Antibody Side Chains at the Surface of a Phage Tail Assembly Protein

The surface covered by the binder combines a short strand region, polar loops and hydrophobic helical side chains. It belongs to a phage tail assembly protein from Rhizobium sp. Root149, and the binder is an antibody Fv.

Target sequence: MMMVTVTLKKPVEHDGGKLTELHFNREAEVGDMILASRFSTNEEKTAVMLAALSDTPLPLFKKIKLPDFNRILDQTKHLLSDLEGNE

Starting design: VH: EVQLVESGGGLVQPGGSLRLSCAASGFTFSSYYMHWVRQAPGKGLEWVASINLGEDSTSYADSVKGRFTISADTSKNTAYLQMNSLRAEDTAVYYCARGGDRFTDVLSPDLYFAYWGQGTLVTVSS VL: DIQMTQSPSSLSASVGDRVTITCRASQSINFSLAWYQQKPGKAPKLLIYSALFLQSGVPSRFSGSRSGTDFTLTISSLQPEDFATYYCQQGRRSTKKWTFGQGTKVEIK

Folding the sequences together gives this model.
């Protein structure tokens, strides 16, 4: 199953809107990896790739609380493995 | 500072061809999307074409697909729009635009037009 | 294709007024919406990207909001330099067709 929806237990609040859930409904492309490669740490690269795969602005993604982020990682590890697995 | 200067507009007959240039400065050209957006007299904005030099990919509006070609010469920091088989409805001011800065482009899945040139007028009439 | 319905098509306001312009997407675009200002004879200027975020150099009286497929540009206290035409634009990268709303002209009352 390629489609994953993760509902945040603690929505990210921002003036004028909030992020309540993320939809991972596309395959990763080489372009996503190229975007992520501009960052130095593995944590940043992972966050950038997950933000891109869910069409989420990175400033909002960065405000996701760590327990919610860990749930995202757990539920999306197969999408990232496919991106990294060809190495 | 970021600067985009369009040139190559003018009067052309239906069925004719014209090549627009967008000379860019103030940034590393190869790291960005470059875009063409047009505006017919008295009308709204219409996206025309985009090129992502980092991914070597292009996209076109349906209204111009097959007739227009976006390209770039990174050694000259210049984007181009080759317009063939021109029609009266192609009459517009053509703007070139650059995507957001490296930080926001890399971090946002969105395509938006952060910097714009002054525009060049293309008139297609008999 | 994604249609952007912008309203109103024009409005009249006085300096100091709070101005609200709305844009509705025909289907979900998540946060992928930008707002632009255009003055006569000039190129558009980016105000808001990703629905909520102020572009560098844009005054803080401008703000964006999102509720589902409804997006709003707000000018909290209209200034003389804010009389212009405003456009929304959906910029979802996966669509590869980036459409603008028809524009809203903000005129002096």
């Amino acid at each position: 199953m390629m489609m994953v929806t993760v509902t945040l237990k603690k929505p990210v609040e921002h003036d004028g809107g909030k992020l309540t859930e993320l939809h991972f409904n596309r395959e990763a492309e080489v372009g996503d990896m190229i975007l992520a490669s501009r960052f130095s740490t593995n944590e940043e690269k992972t966050a950038v790739m997950l933000a891109a795969l869910s069409d989420t602005p990175l400033p909002l993604f960065k405000k996701i609380k760590l327990p919610d982020f860990n749930r995202i990682l757990d539920q999306t590890k197969h999408l990232l493995s496919d991106l990294e697995g060809n190495e | 500072e970021v600067q985009l200067v369009e040139s190559g507009g003018g009067l052309v007959q239906p069925g004719g061809s014209l090549r627009l240039s967008c000379a860019a400065s103030g940034f590393t050209f190869s790291s960005y999307y470059m875009h063409w957006v047009r505006q017919a007299p008295g009308k709204g904005l219409e996206w025309v074409a985009s090129i992502n030099l980092g991914e070597d990919s292009t996209s076109y509006a349906d209204s111009v697909k097959g007739r227009f070609t976006i390209s770039a010469d990174t050694s000259k920091n210049t984007a181009y729009l080759q317009m063939n088989s021109l029609r009266a409805e192609d009459t517009a001011v053509y703007y070139c635009a650059r995507g957001g800065d490296r930080f926001t482009d890399v971090l946002s899945p969105d395509l938006y037009f952060a910097y714009w040139g002054q525009g060049t007028l293309v008139t297609v009439s008999s | 294709d994604i249609q952007m319905t912008q309203s109103p098509s024009s409005l009249s306001a006085s300096v100091g007024d709070r101005v609200t312009i709305t844009c509705r997407a025909s289907q979900s675009i998540n946060f992928s919406l930008a707002w632009y200002q255009q003055k006569p004879g000039k190129a558009p200027k980016l105000l808001i990207y990703s629905a909520l975020f102020l572009q560098s150099g844009v005054p803080s009286r401008f703000s964006g909001s999102r509720s589902g497929t409804d997006f709003t540009l707000t000018i909290s206290s209209l200034q003389p330099e804010d009389f212009a035409t405003y456009y929304c634009q959906q910029g979802r990268r996966s669509t590869k067709k980036w459409t603008f709303g028809q524009g809203t002209k903000v005129e002096i009352k």

All structures and binding effects here are computed, not measured. The prefixes H: and L: denote the heavy and light chains, each numbered sequentially; unprefixed residues belong to the target.

The first variant, L:N30D with L:R93S, is predicted to bind more strongly than the starting design. In CDR-L1, L:Asn30 hydrogen-bonds to the backbone of Ser54 and Asp55, whereas L:Asp30 bonds to His23 and Asn25, despite the nearby negative charge of Asp55. In CDR-L3, L:Arg93 only grazes Leu35, while L:Ser93 bonds to Arg26 and Asp55. Both replacements are carried forward.

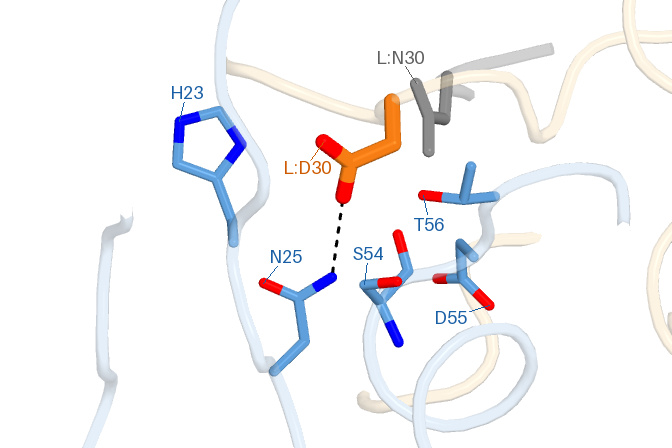
L:N30D near His23, Asn25 and Asp55, with the old side chain gray, the new one orange and target residues blue. These views use one predicted model apiece and draw its polar contacts as dashes; the text follows the consensus of the predictions, so the two can differ.

Combining H:F103Y, H:D105Y and L:F53S probably brings a large loss in predicted affinity. No reliable pose emerges, so the new contacts are unknown. L:Phe53 in CDR-L2 lies against His14, Pro57 and Pro59, and losing its ring is a plausible cause, though the two CDR-H3 changes may contribute.

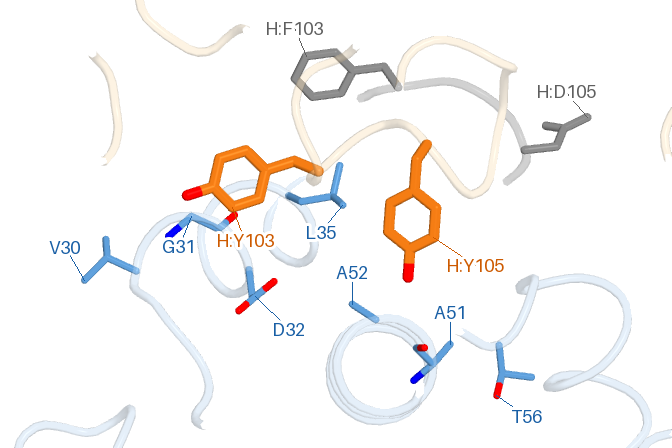
H:F103Y and H:D105Y laid onto the earlier pose, near Gly31, Leu35 and Ala52.

For L:R92N, the computed binding outlook is strongly negative, again without a dependable pose. L:Arg92 in CDR-L3 makes only glancing contact with Asn25 and Asp55, which does not explain so large an effect.

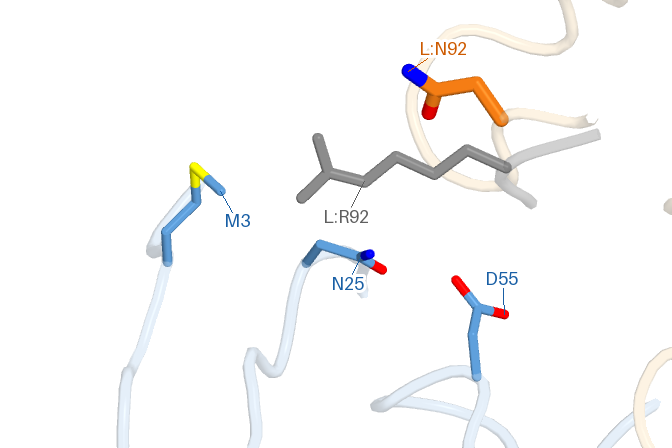
L:R92N near Met3, Asn25 and Asp55.

H:L107M appears, in the model, to bind more strongly than the best design so far, and is retained. Leucine at this CDR-H3 position contacts Leu35, Val48 and Leu58; methionine reaches Ala51, Ala52, Pro57 and Leu58. Its flexible, unbranched chain may fit this hydrophobic patch better.

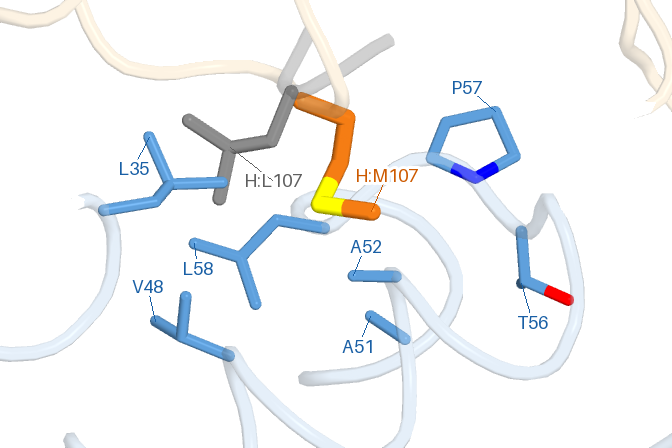
H:L107M among Leu35, Val48, Ala51, Ala52, Pro57 and Leu58.

The prediction for the reversion L:D30N is a large loss in affinity. Asparagine trades the hydrogen bond to His23 for one to the Ser54 backbone, and bonds from L:Ser32 and the L:Ser93 backbone to Asp55 disappear. Aspartate seems to hold this network in place, outweighing any repulsion from Asp55.

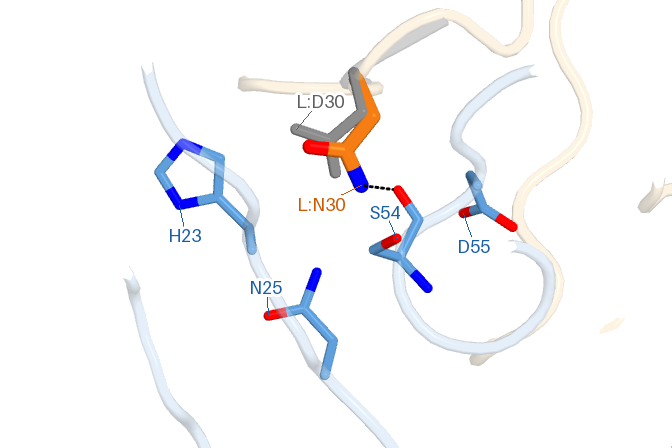
L:D30N near His23, Asn25, Ser54 and Asp55.

With H:F29L and H:P109A, the computed outlook is negative. Position H:29 in CDR-H1 has no lasting target contact in either form, while alanine gives up the contact of H:Pro109 with Leu35. Proline may also stiffen CDR-H3, but the replacements are not tested separately.

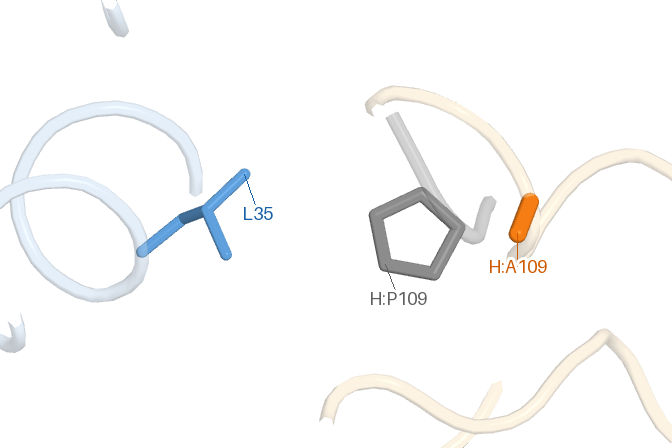
H:P109A beside Leu35.

The L:S93A variant is expected to bind far less strongly than the best design so far. Without the hydroxyl, the hydrogen bonds to Arg26 and Asp55 vanish, and L:Phe31 and L:Ser32 also lose their bonds to Asp55. L:Arg92 gains a salt bridge to Asp55, apparently too little to compensate.

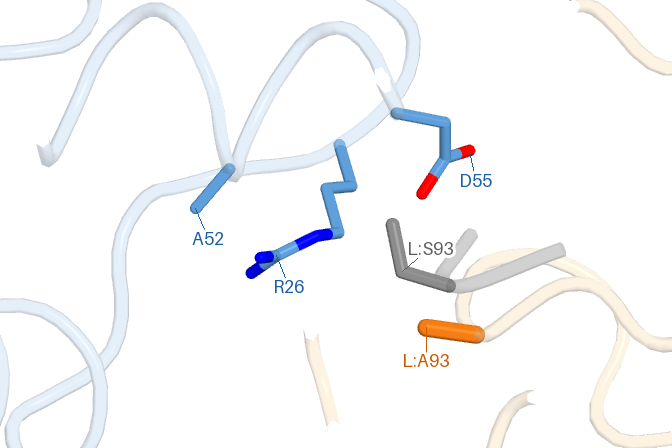
L:S93A near Arg26, Ala52 and Asp55.

L:F31S likewise points to a large loss in predicted affinity, and yields no trustworthy pose. The ring of L:Phe31 rests against Leu19, Pro57 and Leu60, while its backbone bonds to that of Asp55. Serine is presumably too small and polar to cover this hydrophobic surface.

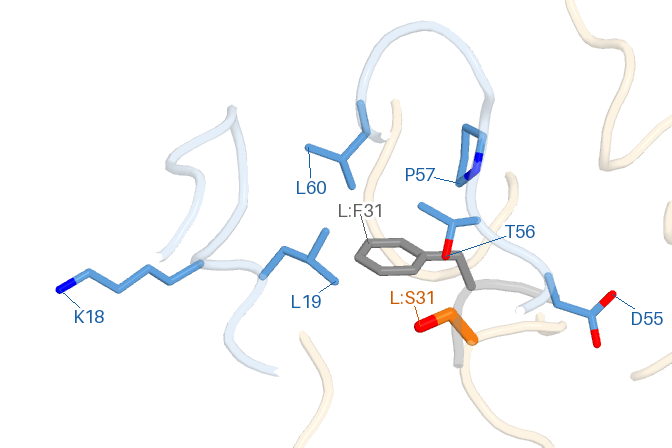
L:F31S near Leu19, Asp55, Pro57 and Leu60.

For H:R102D, H:F103N and H:V106W together, the modelled outlook is neutral, and the variant is not adopted. H:Asp102 keeps the backbone hydrogen bond to Arg38 despite the reversed charge, while H:Asn103 loses contact with the target. H:Trp106 merely brushes Leu58 and Pro59, much as valine brushes Leu58. This stretch of CDR-H3 seems tolerant.

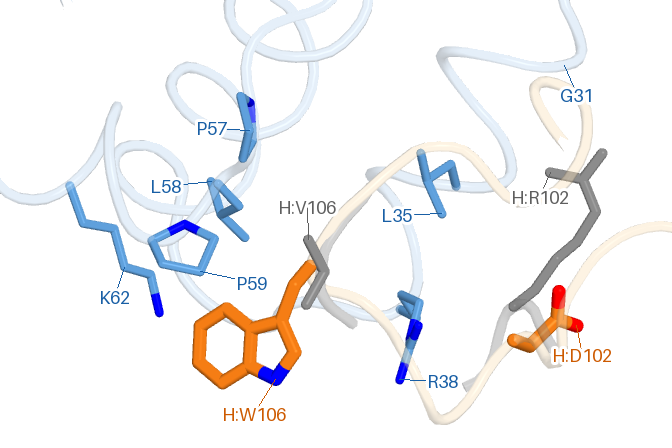
H:R102D and H:V106W near Leu35, Arg38, Leu58 and Pro59.

The variant carrying L:D30N, L:S93R and L:K96P is predicted to bind far less strongly. L:Asn30 again forfeits the bond to His23, L:Arg93 replaces hydrogen bonds with a positive charge close to Arg26, and L:Pro96 removes the lysine's salt bridge to Glu29. Since L:D30N is damaging alone, the cost of the other two remains uncertain.

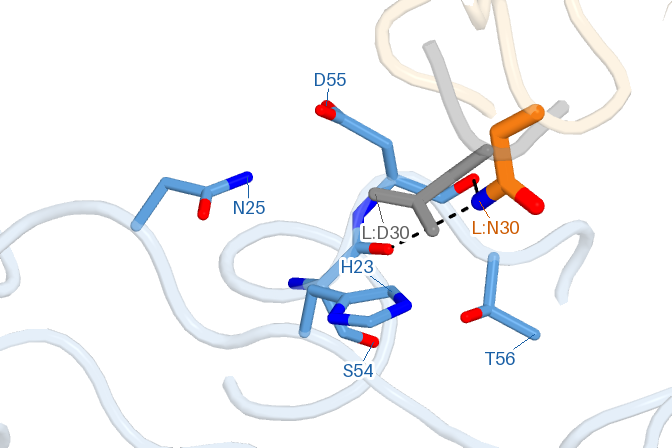
L:D30N near His23, Asn25, Ser54 and Asp55.

H:R102Y with H:F103Y probably makes no real difference to computed affinity, and is set aside. Both original residues bond to Arg38 through their backbones. H:Tyr102 instead lies against Leu35 and Arg38, while H:Tyr103 scarcely reaches Arg38, so new packing may offset the lost bonds.

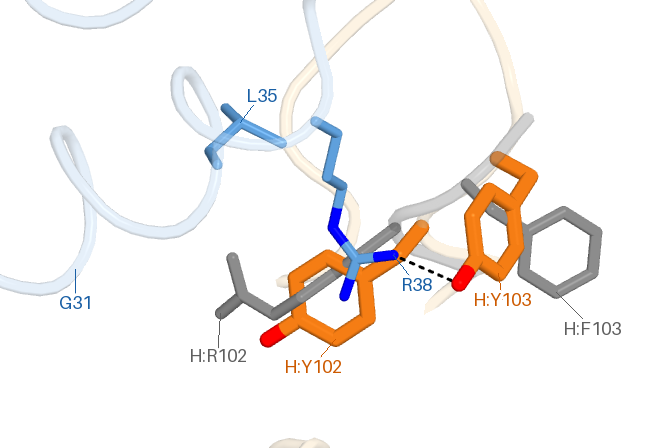
H:R102Y and H:F103Y near Gly31, Leu35 and Arg38.

The predicted outlook for H:V106I with L:S93H is strongly negative. Isoleucine gains contact with Pro59. Histidine stays against Arg26 and bonds to Glu29, but loses the serine's hydrogen bonds to Arg26 and Asp55. Given the alanine result, position L:93 is the likelier cause.

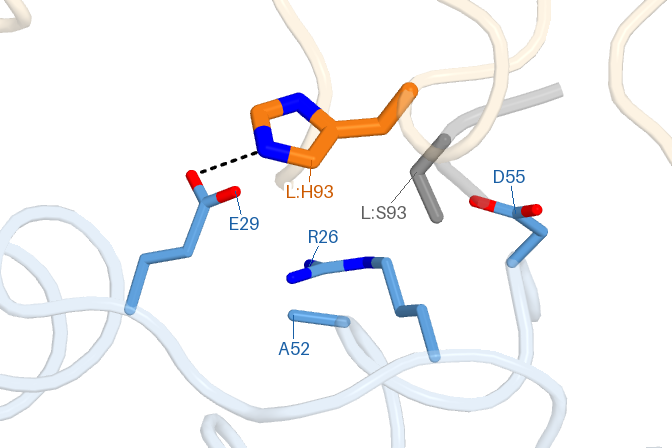
L:S93H near Arg26, Glu29, Ala52 and Asp55.

Together, H:F103Y, L:S28V and L:R92Y are expected to bind more strongly than the best design so far, and all are kept. L:Val28 makes fuller contact with His23 than serine does. L:Tyr92 turns a marginal contact into packing against Asn25 and Asp55, with a hydrogen bond to Asn25. H:Tyr103 loosens its hold on Arg38, suggesting that the gain comes from the light chain, although no replacement is isolated.

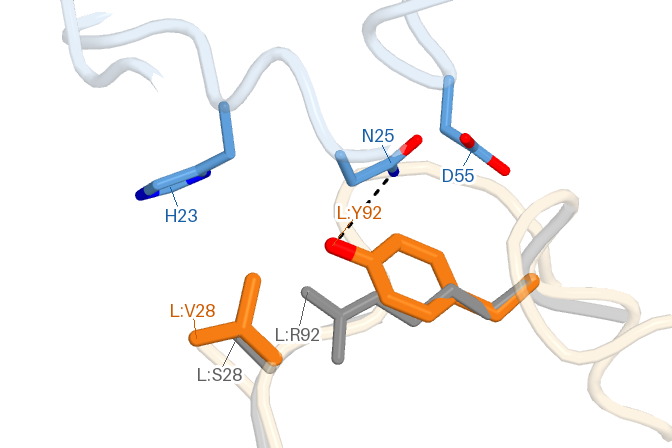
L:R92Y and L:S28V near His23, Asn25 and Asp55.

Pairing L:Y92F with L:S93A gives a large predicted loss in affinity. Each removes a hydroxyl: L:Phe92 lacks the bond to Asn25 and only skims the target, and L:Ala93 makes no lasting contact. Because L:S93A is costly by itself, the value of the tyrosine hydroxyl is unresolved.

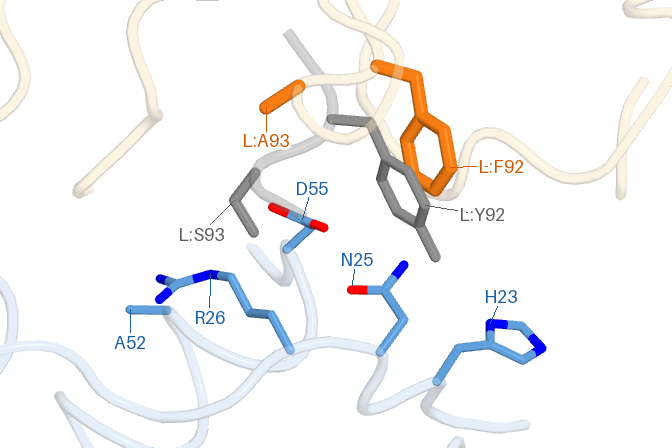
L:Y92F and L:S93A near Asn25, Arg26 and Asp55.

For H:Y103R, the computed outlook is negative. Arginine gains a backbone hydrogen bond to Arg38, which tyrosine only grazes, but H:Glu55 in CDR-H2 loses its bond to the Gly31 backbone. A positive charge near Arg38 may be unfavorable, though the contacts do not establish this.

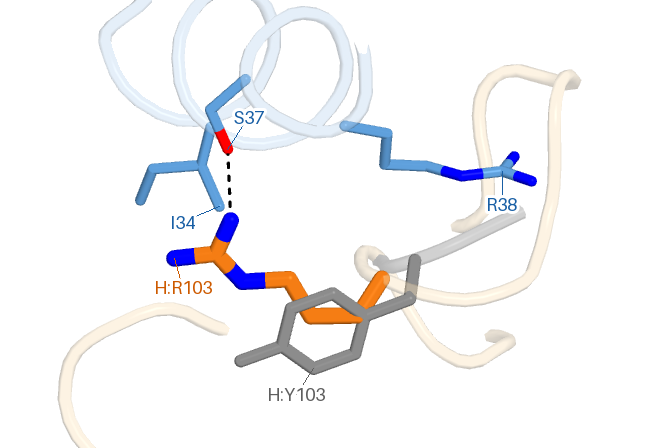
H:Y103R near Ile34, Ser37 and Arg38, with the old binder laid onto the new pose.

The best design overall carries H:F103Y, H:L107M, L:S28V, L:N30D, L:R92Y and L:R93S. Its interface is modelled with confidence, and it is predicted to bind far more strongly than the starting design.

Final design: VH: EVQLVESGGGLVQPGGSLRLSCAASGFTFSSYYMHWVRQAPGKGLEWVASINLGEDSTSYADSVKGRFTISADTSKNTAYLQMNSLRAEDTAVYYCARGGDRYTDVMSPDLYFAYWGQGTLVTVSS VL: DIQMTQSPSSLSASVGDRVTITCRASQVIDFSLAWYQQKPGKAPKLLIYSALFLQSGVPSRFSGSRSGTDFTLTISSLQPEDFATYYCQQGYSSTKKWTFGQGTKVEIK

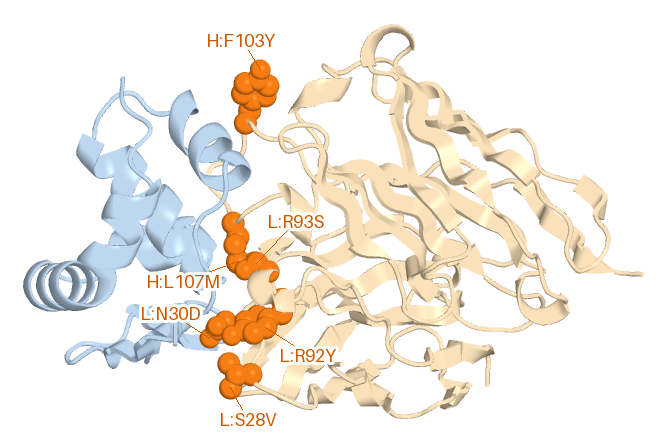
The final complex, with the target pale blue, the binder pale orange and side chains that differ from the start as orange spheres.

Against this target, the predictions favor a light-chain hydrogen-bond network around His23, Arg26 and Asp55, with aspartate at L:30 and serine at L:93, supported by L:Ser32. Beside it, they favor hydrophobic cover around Pro57: phenylalanine at L:31, probably also at L:53, and methionine at H:107. Tyrosine at L:92 and valine at L:28 appear useful, while H:Pro109 and the salt bridge from L:Lys96 to Glu29 seem worth preserving, though this evidence comes from combined replacements. Positions H:102 and H:106 look more permissive. The predictions argue against asparagine at L:30 or L:92, serine at L:31, arginine at H:103, and alanine or, less certainly, bulky side chains at L:93.